Engineer: The target is Prophage PssSM-03 from Pseudomonas, possibly a single domain: MSKPFDMELFLGGVLTGSHATRHRHLRQAKAIQTAIANRWQRDNPWTWQRKHLAWFLNYQVNPNAESTRYYYLLTVHLLITRLGKSWQFKQ

The starting nanobody, numbered sequentially, is: QVQLVESGGGLVRTGGSLRLSCAASGSSISNSLVKWYRQAPGLQREWIATIFSEILIMYASSVEGRFTGSRENEETVYLYLNNLEPEDTAVYYCEVWSPDTKQTYWGQGTQVTVSS

Backbone model:
Amino acid sequence: MSKPFDMELFLGGVLTGSHATRHRHLRQAKAIQTAIANRWQRDNPWTWQRKHLAWFLNYQVNPNAESTRYYYLLTVHLLITRLGKSWQFKQ
Amino acid sequence: QVQLVESGGGLVRTGGSLRLSCAASGSSISNSLVKWYRQAPGLQREWIATIFSEILIMYASSVEGRFTGSRENEETVYLYLNNLEPEDTAVYYCEVWSPDTKQTYWGQGTQVTVSS
Repeated sequence: MSKPFDMELFLGGVLTGSHATRHRHLRQAKAIQTAIANRWQRDNPWTWQRKHLAWFLNYQVNPNAESTRYYYLLTVHLLITRLGKSWQFKQ
Repeated sequence: QVQLVESGGGLVRTGGSLRLSCAASGSSISNSLVKWYRQAPGLQREWIATIFSEILIMYASSVEGRFTGSRENEETVYLYLNNLEPEDTAVYYCEVWSPDTKQTYWGQGTQVTVSS
């Protein structure tokens, strides 16, 4: 039980931008990892489903902090890009 | 300066379809957070969709499976309304939050009326 899944290594191929921007994305990705691990005991993003990230965005981000929500959406976008997923509902 | 115009509303029968658009003039909204809301008479405005990117789109449970959002270019976001029912009758609004200005912009709304 020990070390969490390495988010920095996982995101290394998709992180871009300034040092500050990359650090923000990594910090937010780790916050998402911790929240999902606490709720579902899944710290490895390869085991995550859409419902886990939707839960985080809907319940773990202050709805009145629109700027914060926007930057978490950017980080979630990087996560689903790295996972090779699309979360568009199609009919 | 971002000016938003919703369009595509109208009168349709139950089971019908419409395509709503939210168009920006004078600015790209490709990096902006776009949401759709609706407001039926006598009710509070209801969130129905968030269209962040081509691969990250979220829907309210009331419309999931029937409505589809799309980002097809830098100035326009669409909402495809399928299998419409009378309870979908409302004024539909787009909301754009810009990361550059940190401000929210609203369109004027477009009326959708679904008859039986």

Analyst: All structures and binding effects here come from computation rather than measurement.

Engineer: What does the first step, N31L+P99V, do to the binder?

Analyst: Computed binding goes down sharply. Originally, N31 in CDR1 makes a backbone hydrogen bond to target Y70, and P99 in CDR3 rests against that tyrosine. The variant has no reliable pose, so its contacts are unknown and the start remains the working design.

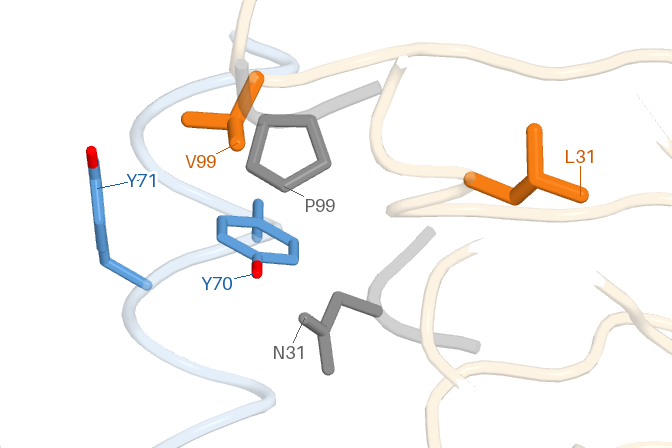
N31L+P99V near target Y70 and Y71, with old side chains gray, new ones orange and target residues blue. The close-ups each come from a single predicted structure, whose polar contacts are dashed; the text goes by what most predictions agree on, which may be fewer bonds.

Engineer: And L56M+Y59Q, in CDR2?

Analyst: Predicted binding drops steeply. Binder L56 lies against target helix residues L73, V76, H77 and I80, while binder Y59 grazes target F89. Flexible methionine may fit that largely hydrophobic patch less well, though either mutation could be responsible.

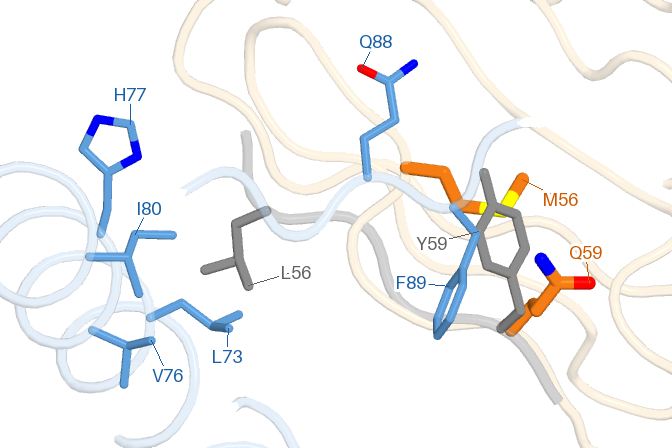
L56M+Y59Q beside target L73, V76, H77, I80 and F89.

Engineer: What about L33M+I57K?

Analyst: Computed binding goes up, making this the working design. In CDR1, residue 33 shifts from target L73 to Y70. In CDR2, residue 57 goes from brushing the target strand to a backbone hydrogen bond with its F89, while binder F52 loses target H77. Better strand pairing may help, but neither mutation is tested alone.

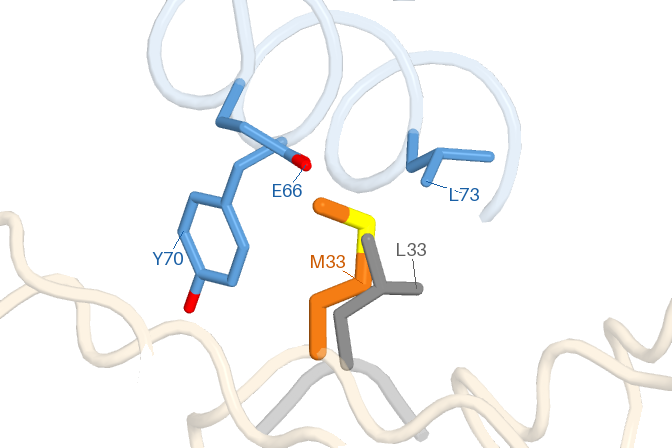
L33M with target E66, Y70 and L73.

Engineer: How does M33I+M58I do on top of that?

Analyst: It takes predicted binding down. Binder I33 keeps target Y70 and adds L73, whereas CDR2 residue 58 keeps target F89 but loses L73. Binder F52 regains target H77. These exchanges don't clearly explain the decline.

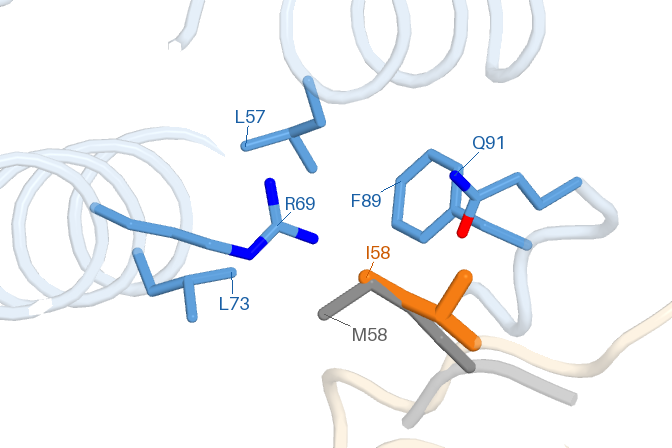
M58I among target L57, L73 and F89.

Engineer: What happens with Y59Q+W97Y?

Analyst: Computed binding falls a long way, leaving no dependable pose. In the working design, Y59 touches target Q88 and pairs backbones with F89, while W97 in CDR3 covers target E66, S67 and Y70. Both replacements are smaller and may give up useful packing.

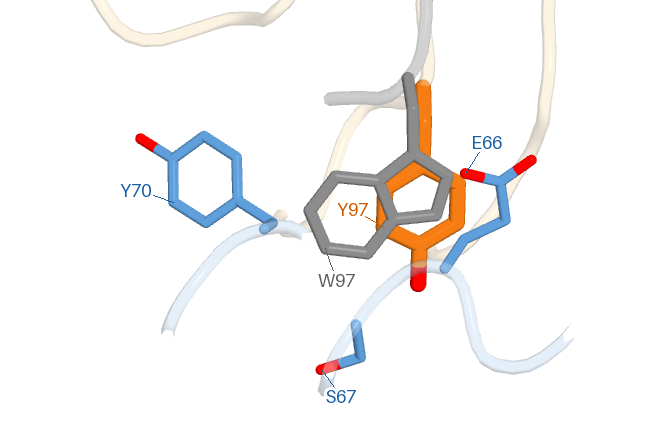
W97Y beside target E66, S67 and Y70.

Engineer: And M33F+T50Y?

Analyst: There is a large drop in predicted binding. Binder M33 sits against target Y70, and T50 in CDR2 only just reaches target Q91. Two new aromatic rings could crowd the interface, though no trustworthy structure confirms that.

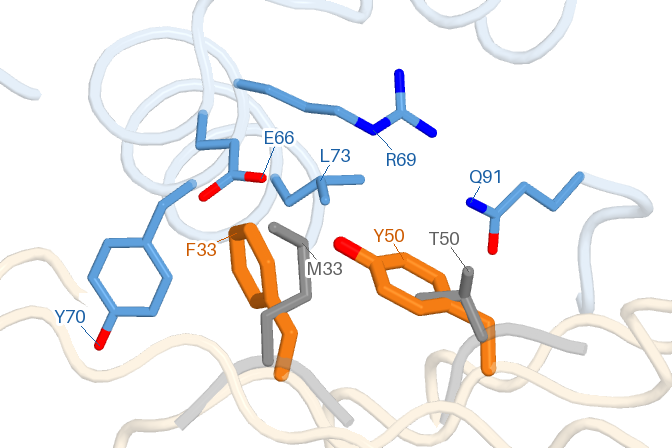
M33F+T50Y near target Y70, L73 and Q91.

Engineer: What comes of F52L+P99T?

Analyst: Modelled binding goes far down. Binder F52, in CDR2, contacts target Y70, L73 and L74, and binder P99 also meets Y70. Threonine might loosen a loop that proline holds in shape, but its effect can't be separated from the leucine's.

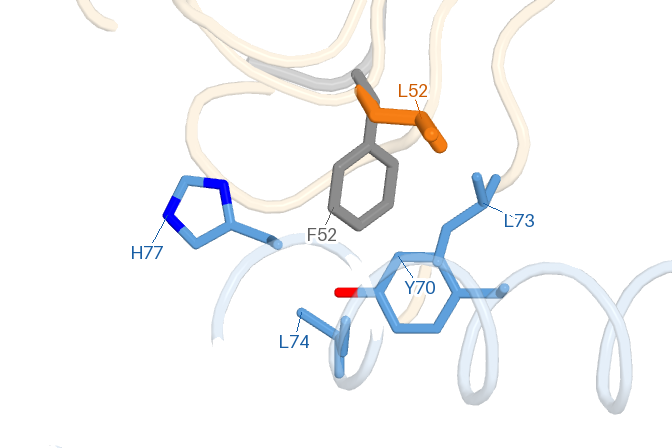
F52L facing target Y70, L73, L74 and H77.

Engineer: How about L56P+Y59W?

Analyst: Computed binding plunges. Binder L56 spans the target helix and F89, and binder Y59 pairs with the target strand. Proline lacks both leucine's reach and a backbone NH, so it could distort this segment, while tryptophan may be too bulky.

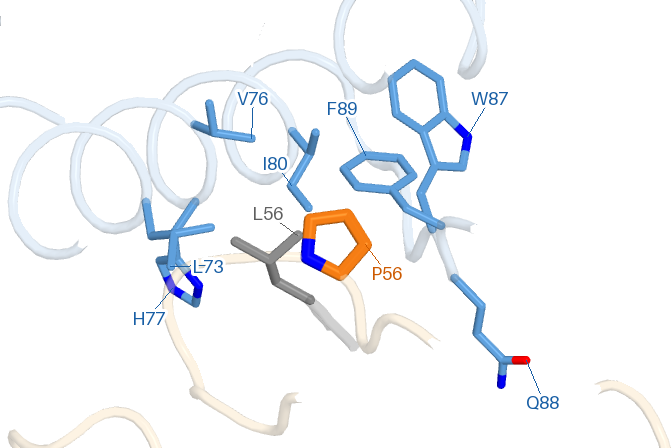
L56P with target L73, V76, H77, I80 and F89.

Engineer: And K35R+L56K?

Analyst: Predicted binding goes down heavily. K35 in CDR1 forms a salt bridge with target E66, which arginine could in principle keep. Placing lysine's charge in the hydrophobic site of binder L56 seems the likelier problem, but the new contacts are uncertain.

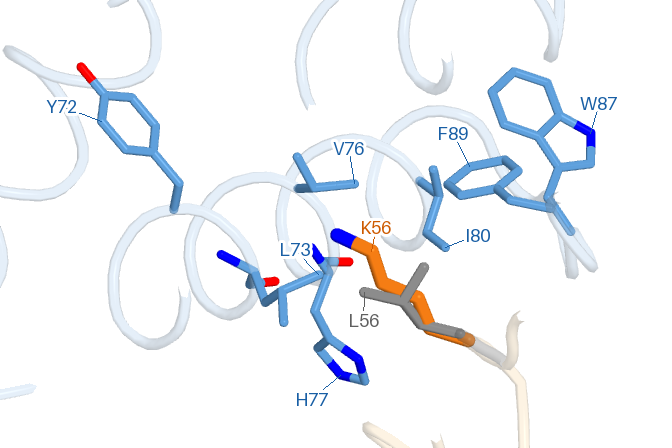
L56K among target L73, V76, I80 and F89.

Engineer: What does K57D+M58D give?

Analyst: A steep fall in computed binding. Binder K57 bonds to the backbone of target F89, and binder M58 nestles against target L73 and F89. Aspartates tend to suit strands poorly, and one at 58 would put a charge against nonpolar side chains.

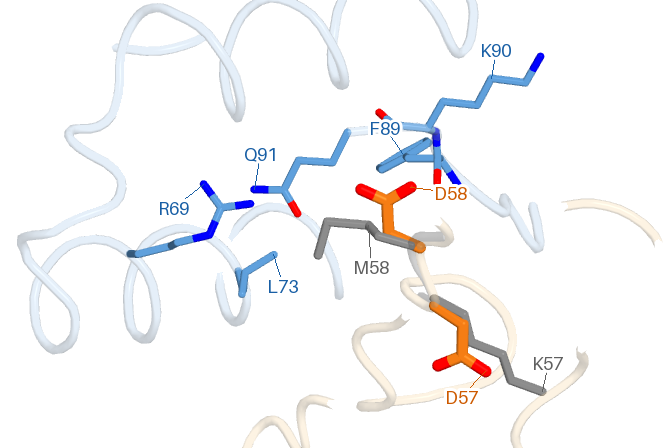
K57D+M58D near target L73, F89 and K90.

Engineer: What about S53N+K102R?

Analyst: Modelled binding is much lower, with no credible pose. S53 in CDR2 hydrogen-bonds to target H77, whereas K102 in CDR3 only skims target S67 and Y71. The longer asparagine may not preserve that bond's geometry, although arginine could also contribute.

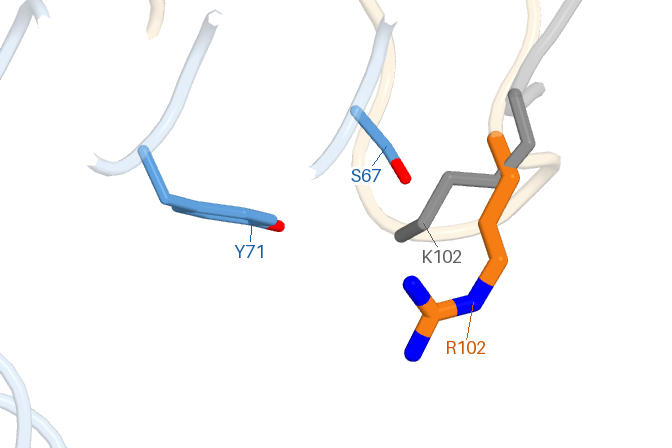
K102R beside target S67 and Y71.

Engineer: And F52L+E95K?

Analyst: Computed binding again goes down sharply. E95 in CDR3 sits near target E66, so reversing its charge might be expected to relieve repulsion. Any such benefit fails to show alongside F52L, which alters a helix contact and now appears in two large losses.

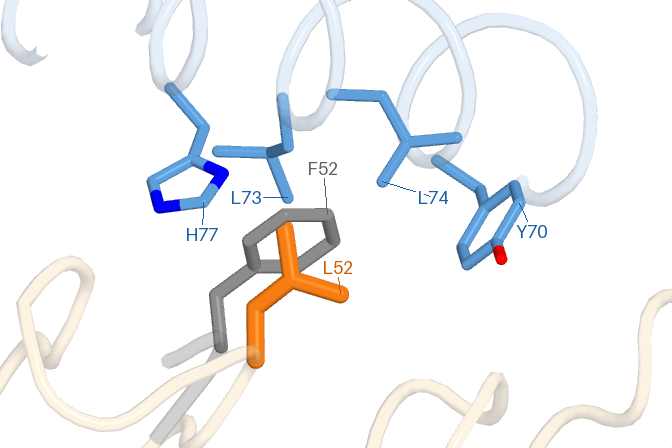
F52L near target Y70, L73 and L74.

Engineer: How does T50S+L56H fare?

Analyst: Predicted binding falls far below the working design's. Binder T50 has only a marginal contact with target Q91, so suspicion falls on binder position 56, where histidine may be too polar for target L73, V76 and I80.

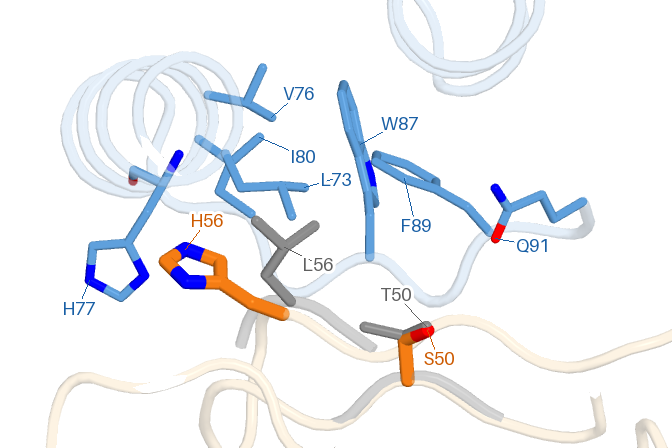
T50S+L56H with target L73, V76, I80 and Q91.

Engineer: What follows from E54R+I55L, in CDR2?

Analyst: Computed binding goes down. Binder residue 54 hardly meets target S86 either way. Binder L55 retains target H77, T81 and S86, but loses isoleucine's contact with I80 and its backbone bond to W87. A beta-branched side chain may better support strand pairing here.

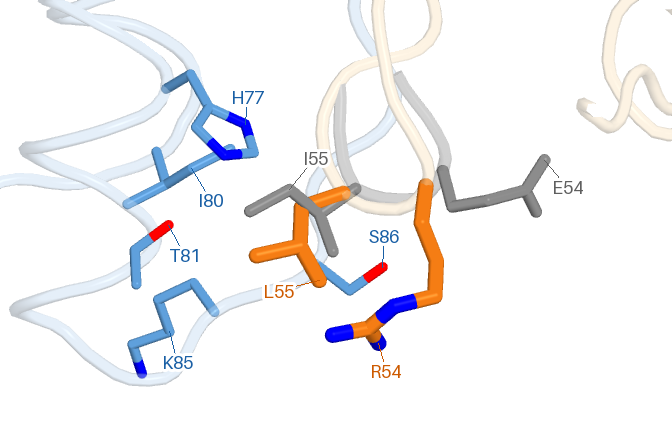
E54R+I55L beside target H77, I80, T81 and S86.

Engineer: And F52V+M58I?

Analyst: Computed binding goes up greatly, and this becomes the working design. Binder V52 keeps only target L73, and binder I58 only target F89. Elsewhere, binder M33 gains target L74, binder K57 adds a backbone bond to target W87, and framework S61 reaches target K90. Binder N31 loses its bond to target Y70, and binder L56 loses target L73.

Compact valine may let CDR2 settle along the target strand. Simply shrinking residue 52 is no guarantee, given the leucine variants, and M58I also appears in an earlier loss, so the combination may matter.

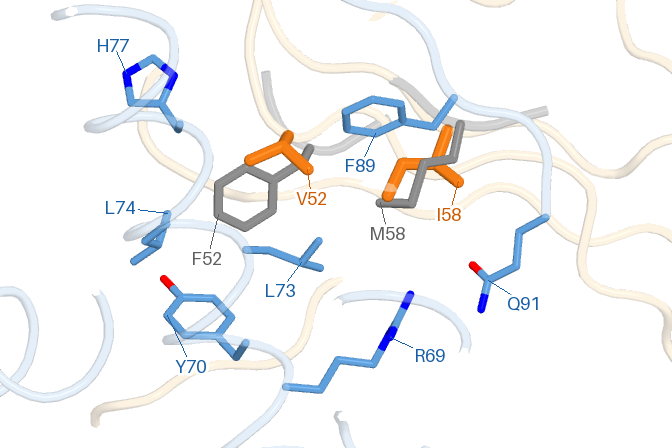
F52V+M58I among target Y70, L73, L74 and F89.

Engineer: What does M33I+L56F do from there?

Analyst: It brings predicted binding up, and both mutations join the working design. Binder I33 touches target Y70, L73 and L74, as methionine does. Binder F56 keeps target V76, H77, I80 and F89 and adds L57 and L73. The ring plausibly fills this hydrophobic site more completely, though its contribution isn't isolated.

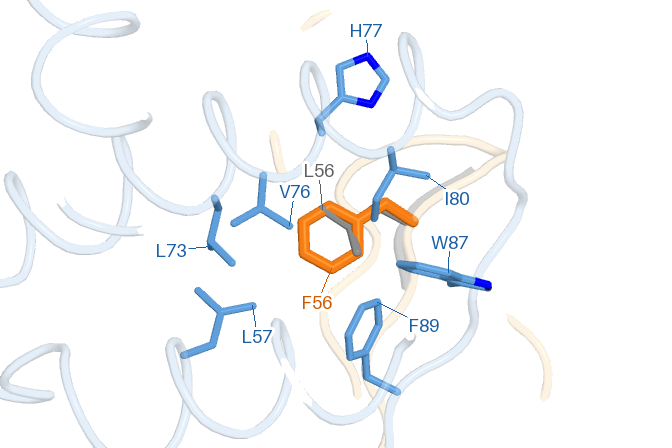
L56F with target L57, L73, V76, H77, I80 and F89.

Engineer: And K57R+T104S?

Analyst: Computed binding drops a great deal, and no reliable pose remains. Binder K57 pairs backbones with target W87 and F89, while T104 in CDR3 lightly brushes target E66. Those contacts don't explain such a loss from two conservative mutations.

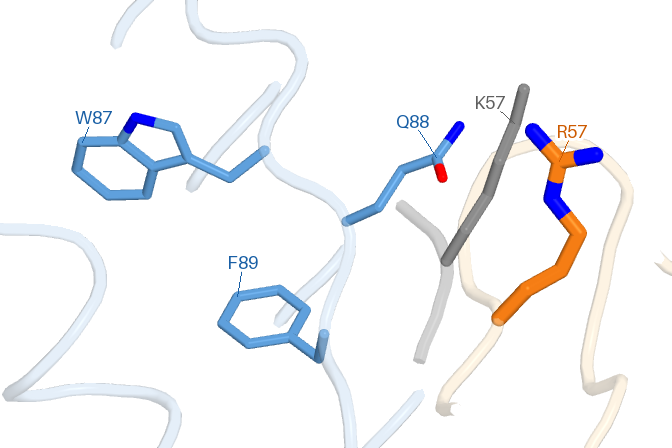
K57R alongside target W87, Q88 and F89.

Engineer: Which design comes out best overall?

Analyst: The one carrying L33I+F52V+L56F+I57K+M58I, with a confidently modelled interface and predicted binding far above the start: QVQLVESGGGLVRTGGSLRLSCAASGSSISNSIVKWYRQAPGLQREWIATIVSEIFKIYASSVEGRFTGSRENEETVYLYLNNLEPEDTAVYYCEVWSPDTKQTYWGQGTQVTVSS

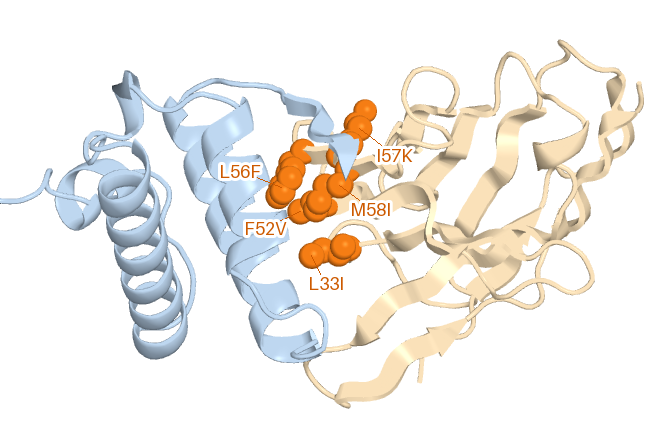
The final complex, with the target pale blue, the binder pale orange and side chains changed from the start as orange spheres.

Engineer: So what does this target want from a binder?

Analyst: The predictions favor a CDR2 that pairs with the target's strand while packing against its helix. Binder I55, K57 and Y59 supply backbone bonds along target W87, F89 and Q91. The favored side chains are a large nonpolar ring at binder position 56, branched hydrophobics at 33, 52, 55 and 58, and a small hydrogen-bonding serine at 53 for target H77. In CDR3, tryptophan at 97 covers target E66, S67 and Y70 and hydrogen-bonds to E66, with proline at 99 also against Y70.

The predictions disfavor charge, polarity or proline at binder position 56, aspartates at 57 and 58, aromatics together at 33 and 50, and replacing Y59, W97 or P99. Because every step changes two residues, these preferences for individual positions remain inferences.